The target was a 2Fe-2S ferredoxin-type domain-containing protein from Bacteroidota.

Target sequence: MPSDKSNIPLTLVYKGEYYPIRTYVNEYCSLMTLVSNRLAIPGFGLCCGMGSCGTCMVMMGSKHSSISRPVLACDIQVDDELSNTQINIPETRY

Starting antibody Fv, with heavy (HC) and light (LC) chains each numbered sequentially: VH: EVTLKESGPALVKPTQTLTLTCTFSGFLFINPELQLGWIRQPPGKALEWLANIHKDDDKRYNPSLKNRLTISKDTSKNQVVLTMTNMDPVDTATYYCARTYYNRVDVWGQGTMVTVSS VL: DIQMTQSPSSLSASVGDRVTITCLASEDFPEALAWYQQKPGKAPKLLIYAADTLESGVPSRFSGSGSGTDYTLTISSLQPEDFATYYCQQKLFGITTFGGGTKVEIK

Binding was never measured, and all structures and outcomes described here were predicted by a model.

## Step 1: HC Asn103Met

HC Asn103, in CDR-H3, lay against target Tyr18 and was replaced by methionine. The calculation favored the mutation, and this variant became the template, the design on which further mutations were made. Methionine touched the same tyrosine and gained no other partner. A nonpolar side chain may have suited the surroundings of the ring better than an amide.

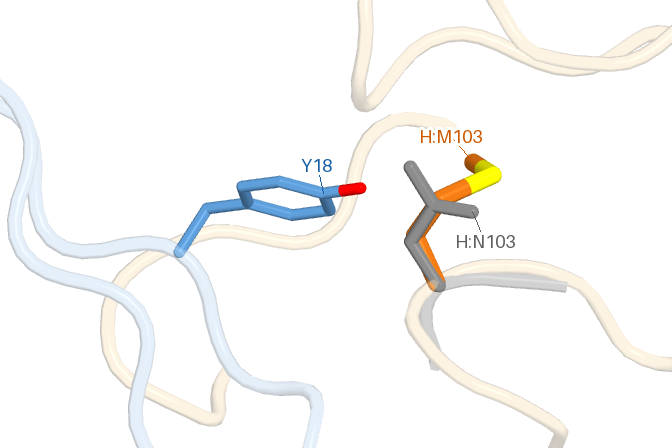
HC Asn103Met beside target Tyr18, with the old side chain in gray, the new one in orange and the target residue in blue. In every panel, a dashed line is a polar contact in that particular model; the text goes by what most predictions agree on, which may be fewer bonds.

## Step 2: HC Pro32Lys

HC Pro32, in CDR-H1, rested against target Glu91 and was changed to lysine. This was disfavored, and the template was retained. The lysine still touched Glu91 but formed no salt bridge, so the loop may have lost the rigidity of proline without compensation.

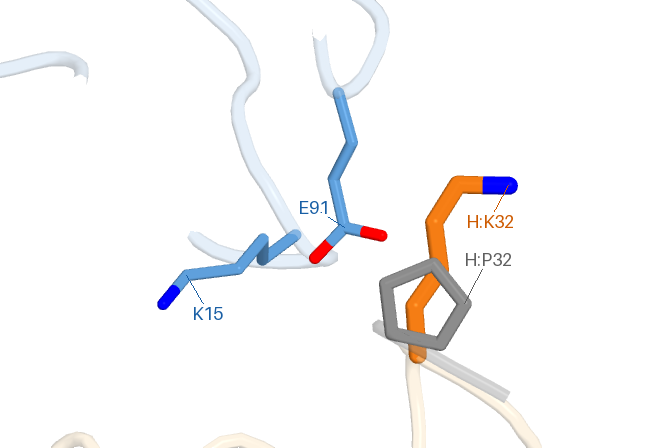
HC Pro32Lys with target Lys15 and Glu91.

## Step 3: HC Lys55Tyr and HC Arg60Ile

Two CDR-H2 charges were removed together. HC Lys55, which formed a salt bridge with target Glu91 near the like charge of target Arg93, became tyrosine, and HC Arg60, which grazed target Tyr19, became isoleucine. The calculation disfavored the pair, and neither was kept.

HC Tyr55 lay against Glu91 and hydrogen-bonded to it, HC Ile60 made no lasting contact, and LC Glu31 reached target Lys63. A neutral hydrogen bond was perhaps a poor substitute for the salt bridge, although the loss of the arginine may also have mattered.

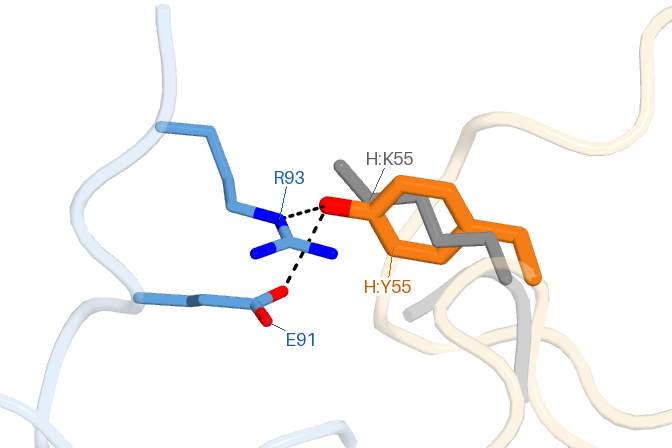
HC Lys55Tyr with target Glu91 and Arg93.

## Step 4: HC Asp58Gln and LC Phe93Trp

HC Asp58, a CDR-H2 salt-bridge partner of target Lys15, became glutamine. In CDR-L3, tryptophan replaced LC Phe93, which touched target Tyr19 and Pro20 and shared a backbone hydrogen bond with target Tyr18. The variant was strongly disfavored and was discarded. The model could not place it reliably on the target, leaving its contacts unknown. Either the missing charge or the larger ring could have been responsible.

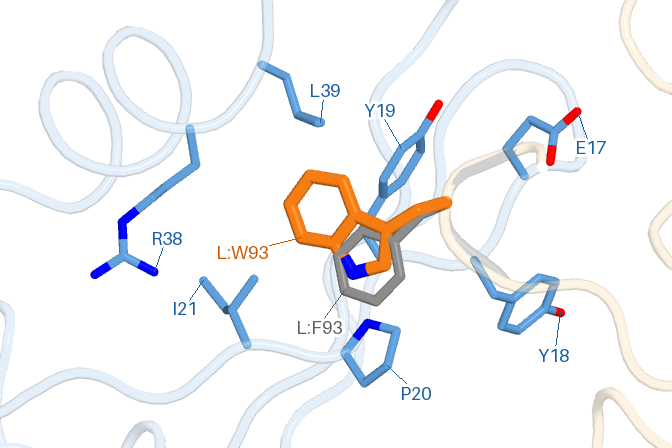
LC Phe93Trp with target residues including Tyr18, Tyr19 and Pro20.

## Step 5: LC Phe93Met and LC Gly94Asn

LC Phe93, lying along target Tyr18 to Pro20, was next changed to methionine, while LC Gly94, whose backbone hydrogen-bonded to target Glu17, became asparagine. The calculation strongly disfavored the combination, so the template stood. No dependable arrangement of the complex emerged. Glycine permits backbone shapes and close approaches that are difficult for other residues, and its loss was a plausible cause, though methionine could not be excluded.

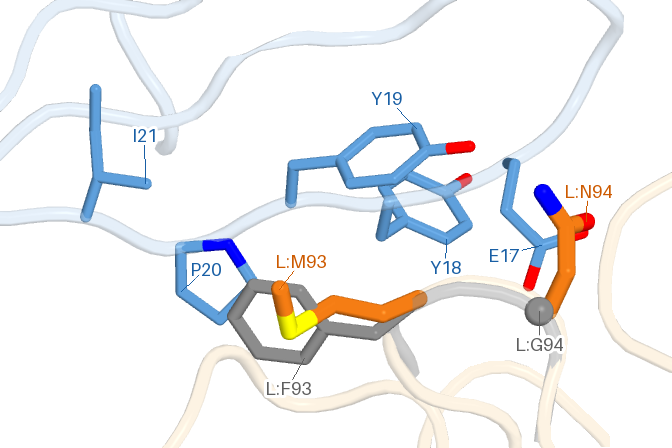
LC Phe93Met and LC Gly94Asn, laid onto the template's pose, with target Glu17 to Ile21.

## Step 6: LC Leu92Trp and LC Ile95Phe

Two aromatic residues were introduced into CDR-L3. Tryptophan replaced LC Leu92, which sat against target Pro20, and phenylalanine replaced LC Ile95, which only brushed target Glu17. This pair was heavily disfavored and was dropped. The position of the antibody became uncertain, possibly because the added bulk kept the loop from lying along the target strand.

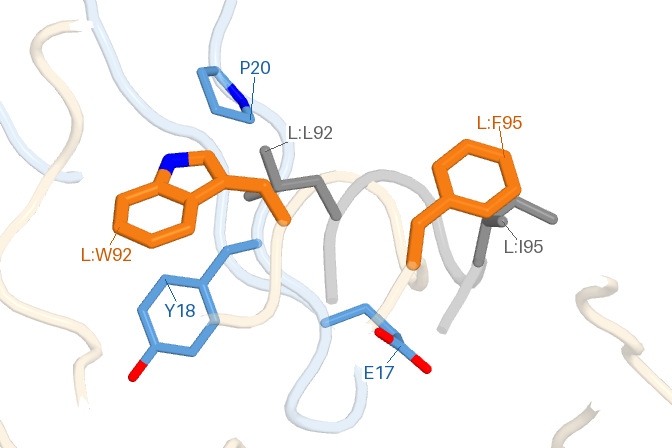
LC Leu92Trp and LC Ile95Phe with target Glu17, Tyr18 and Pro20.

## Step 7: LC Leu92Val and LC Phe93Asn

LC Leu92 was shortened to valine and LC Phe93 to asparagine. Both had touched target Pro20, and the phenylalanine had also engaged target Tyr18 and Tyr19. Favored by the calculation, the double mutant became the template.

Valine stayed against Pro20, while asparagine kept the backbone bond to Tyr18 without the ring's packing. In CDR-L1, LC Pro30 gained contact with target Thr11 and Pro20 as LC Phe29 left target Thr11 and Tyr18. HC His54 also lost its packing against target Lys15. The ring was thus dispensable, and smaller side chains may have let the light chain settle more comfortably, but neither mutation could be credited alone.

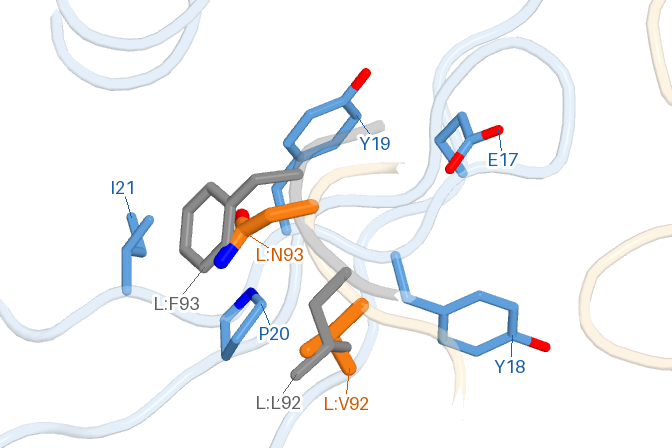
LC Leu92Val and LC Phe93Asn with target Glu17 to Ile21.

## Step 8: HC Gln35Ser and LC Leu33Phe

HC Gln35 in CDR-H1, then in marginal contact with target Lys15 and Glu17, became serine. LC Leu33 in CDR-L1, which had no consistent target partner, became phenylalanine. The calculation disfavored the variant, and it was set aside.

Neither new residue engaged the target steadily. HC His54 regained packing against Lys15 but traded its hydrogen bond to that residue's backbone for one to Glu17. LC Pro30 lost its contacts, and LC Phe29 returned to target Thr11. The penalty may therefore have been indirect, arising from altered support for the loops.

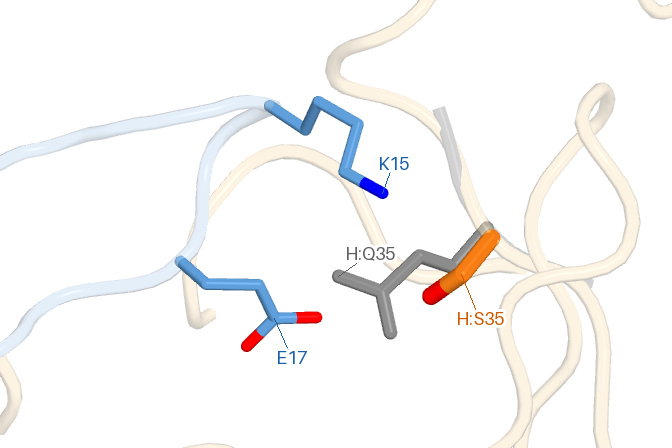
HC Gln35Ser with target Lys15 and Glu17.

## Step 9: LC Phe29Leu and LC Pro30Ala

In CDR-L1, leucine replaced LC Phe29, which no longer held a stable target contact, and alanine replaced LC Pro30, which touched target Thr11 and Pro20. The calculation favored this pair, and both entered the template.

Alanine remained against Pro20, which leucine only skimmed. Elsewhere, HC His54 again packed against target Lys15, and HC Arg60 formed a salt bridge with target Glu17, while LC Gly94 lost its backbone bond to that glutamate. A smaller, more flexible loop may have allowed CDR-H2 to seat better.

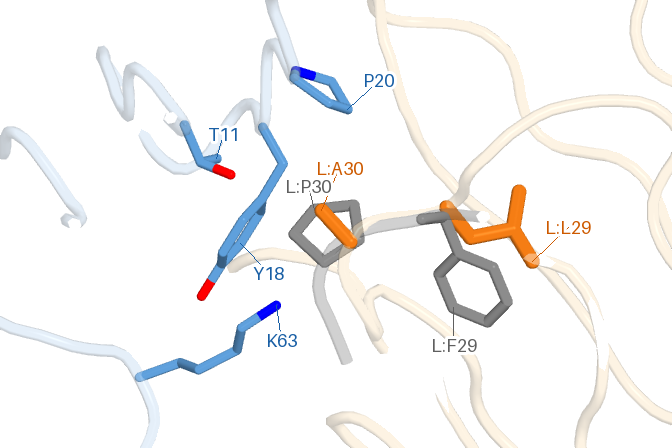
LC Phe29Leu and LC Pro30Ala with target Thr11, Tyr18, Pro20 and Lys63.

## Step 10: LC Glu31Ala

LC Glu31, in CDR-L1, hydrogen-bonded to target His64 and was truncated to alanine. The calculation was essentially indifferent, and the template kept its glutamate. Alanine touched target Lys63 instead, and the salt bridge from HC Arg60 to target Glu17 disappeared. Neither lost interaction therefore seemed essential.

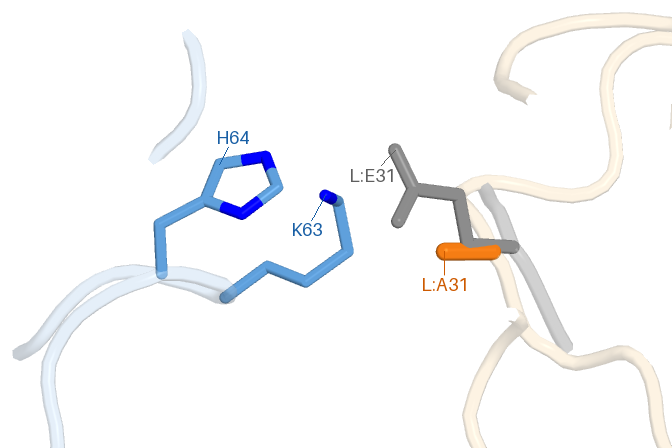
LC Glu31Ala with target Lys63 and His64.

## Step 11: HC Met103Val

HC Met103, lying against target Tyr18, was exchanged for valine. The mutation was neither favored nor disfavored, and methionine was retained. Valine scarcely reached the tyrosine, while HC Glu33 gained contact with target Lys15. Together with step 1, this suggested that nonpolar character mattered more here than length.

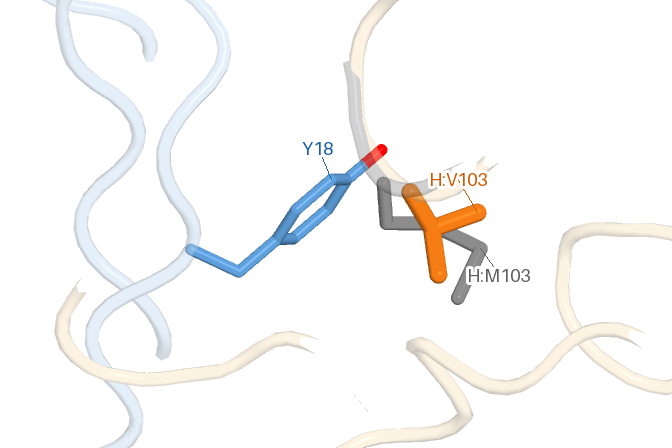
HC Met103Val with target Tyr18.

## Step 12: HC His54Asn and LC Ala32Trp

HC His54, in CDR-H2, touched target Lys15 and Glu17 and hydrogen-bonded to the Lys15 backbone. It became asparagine, while LC Ala32, which met target Tyr18 from CDR-L1, became tryptophan. The variant was strongly disfavored and was not carried forward. No trustworthy complex was obtained, so loss of the histidine's interactions could not be distinguished from crowding by tryptophan.

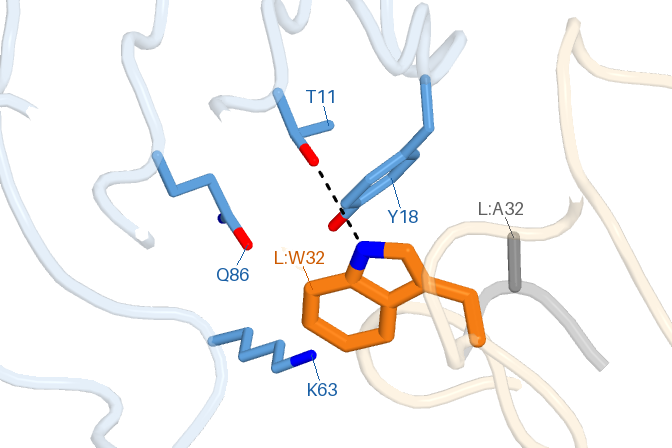
LC Ala32Trp with target Thr11, Tyr18, Lys63 and Gln86.

## Step 13: LC Asp28Arg and LC Ala32Tyr

Arginine replaced LC Asp28, a CDR-L1 residue in faint contact with target Pro20, and tyrosine replaced LC Ala32 beside target Tyr18. The calculation disfavored these mutations, leaving the template unchanged.

The new tyrosine hydrogen-bonded to target Thr11 and Gln86 and lay against Thr11, Tyr18 and Pro20, whereas the arginine found no steady partner. LC Gly94 recovered its bond to target Glu17, but HC His54 lost its packing and HC Arg60 its salt bridge. Local gains by the large ring may have come at the expense of CDR-H2, although the charge reversal could also have contributed.

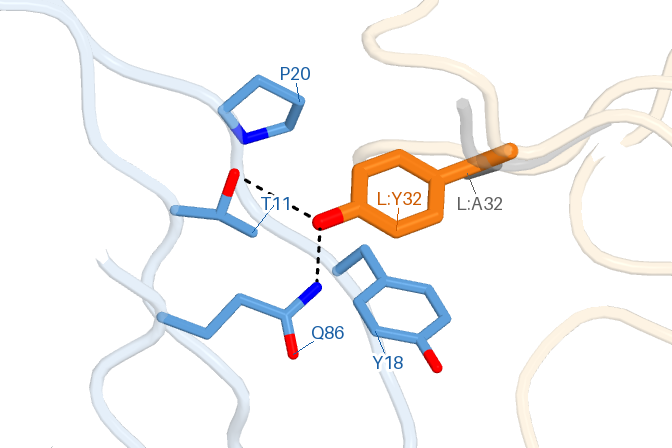
LC Ala32Tyr with target Thr11, Tyr18, Pro20 and Gln86.

## Step 14: HC Glu33Tyr and LC Leu29Trp

HC Glu33, which sat against target Gly16 in the CDR-H1 part of the interface, became tyrosine. LC Leu29, at the edge of target Pro20, became tryptophan. The pair was disfavored by a wide margin and was abandoned. The predicted geometry was too uncertain to explain why, though either ring might have obstructed a close approach.

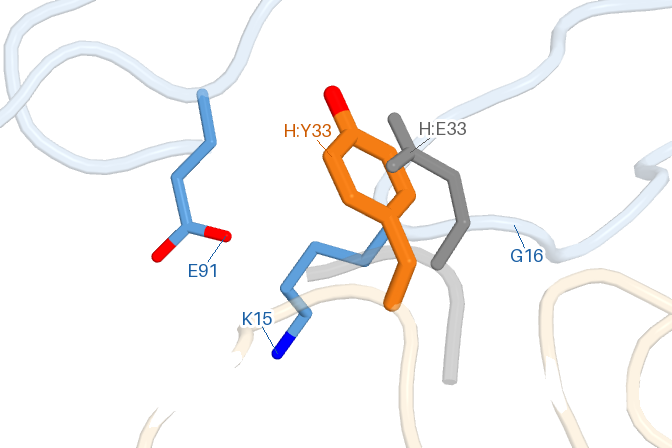
HC Glu33Tyr with target Lys15, Gly16 and Glu91.

## Step 15: LC Val92Thr

LC Val92, in contact with target Pro20, was replaced by the similarly shaped but polar threonine. The calculation showed no clear preference, so valine stayed. Threonine preserved the contact, and the backbones of LC Asn93 and LC Gly94 gained hydrogen bonds to target Glu17. That glutamate lost its interactions with HC Gln35, HC His54 and HC Arg60, suggesting that gains and losses roughly cancelled.

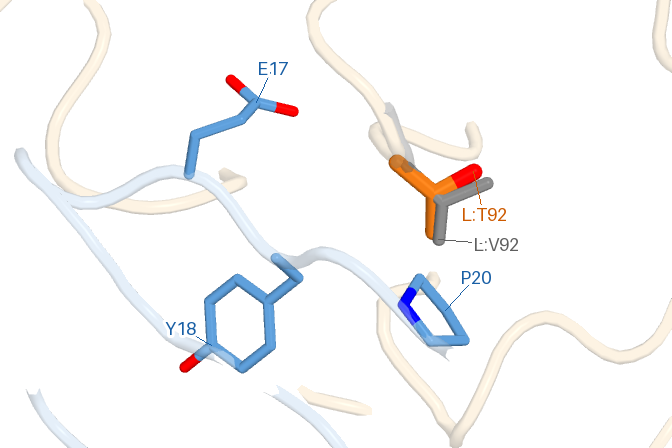
LC Val92Thr with target Glu17, Tyr18 and Pro20.

## Step 16: HC His54Lys and LC Lys91Asn

HC His54, which engaged target Lys15 and Glu17, became lysine, and LC Lys91, the CDR-L3 salt-bridge partner of Glu17, became asparagine. The calculation strongly disfavored the variant, and the template was kept. The model settled on no reliable binding mode. Removing an established charge pair and placing a positive charge beside Lys15 were both plausible causes.

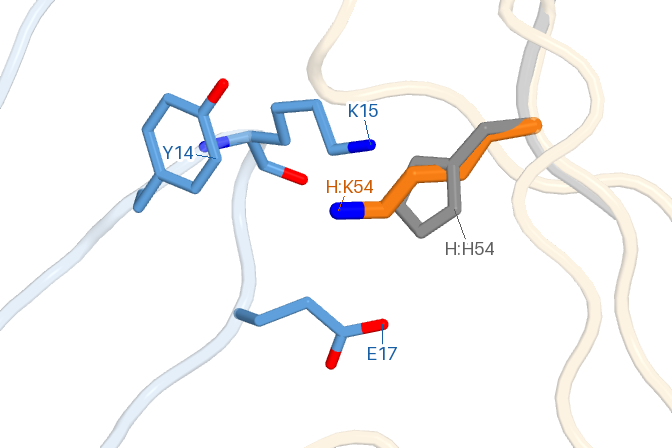
HC His54Lys, laid onto the template's pose, with target Tyr14, Lys15 and Glu17.

## The final design and the preferences of the target

The best design was the template from step 9, carrying HC Asn103Met, LC Phe29Leu, LC Pro30Ala, LC Leu92Val and LC Phe93Asn. The calculation strongly favored it over the starting antibody, and its interface was predicted with moderate confidence.

Final sequence: VH: EVTLKESGPALVKPTQTLTLTCTFSGFLFINPELQLGWIRQPPGKALEWLANIHKDDDKRYNPSLKNRLTISKDTSKNQVVLTMTNMDPVDTATYYCARTYYMRVDVWGQGTMVTVSS VL: DIQMTQSPSSLSASVGDRVTITCLASEDLAEALAWYQQKPGKAPKLLIYAADTLESGVPSRFSGSGSGTDYTLTISSLQPEDFATYYCQQKVNGITTFGGGTKVEIK

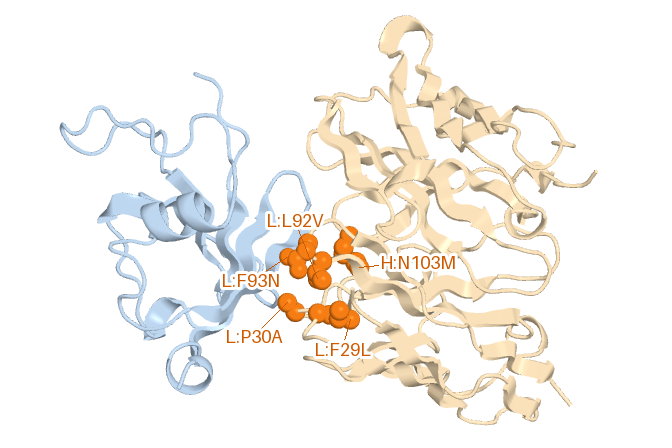
The final complex, with the target in pale blue, the binder in pale orange and the side chains that differ from the start as orange spheres.

The predictions favored a binder that met the target segment from Lys15 to Pro20 with complementary charges at one end and close packing at the other. HC Asp56 and HC Asp58 paired with target Lys15, LC Lys91 and HC Arg60 with target Glu17, and HC Lys55 with nearby target Glu91. HC His54 hydrogen-bonded to the Lys15 backbone, and HC Gln35 to Glu17. Every variant that replaced one of these residues was disfavored, although each carried two mutations, HC Asp56 was never varied, and the HC Arg60 bridge could lapse without evident cost.

For packing, HC Tyr102, also never varied, covered target Val13, Gly16 and Tyr18, and the predictions preferred nonpolar methionine or valine at HC position 103. Around target Tyr18 and Pro20, they favored a compact light-chain surface: alanine at LC positions 30 and 32, valine or threonine at 92, and asparagine at 93 with its backbone bond intact. They argued against disrupting the polar network and, from paired mutations only, against replacing LC Gly94 or adding large aromatic side chains to CDR-L1, CDR-L3 or HC position 33, even when a ring made new contacts of its own.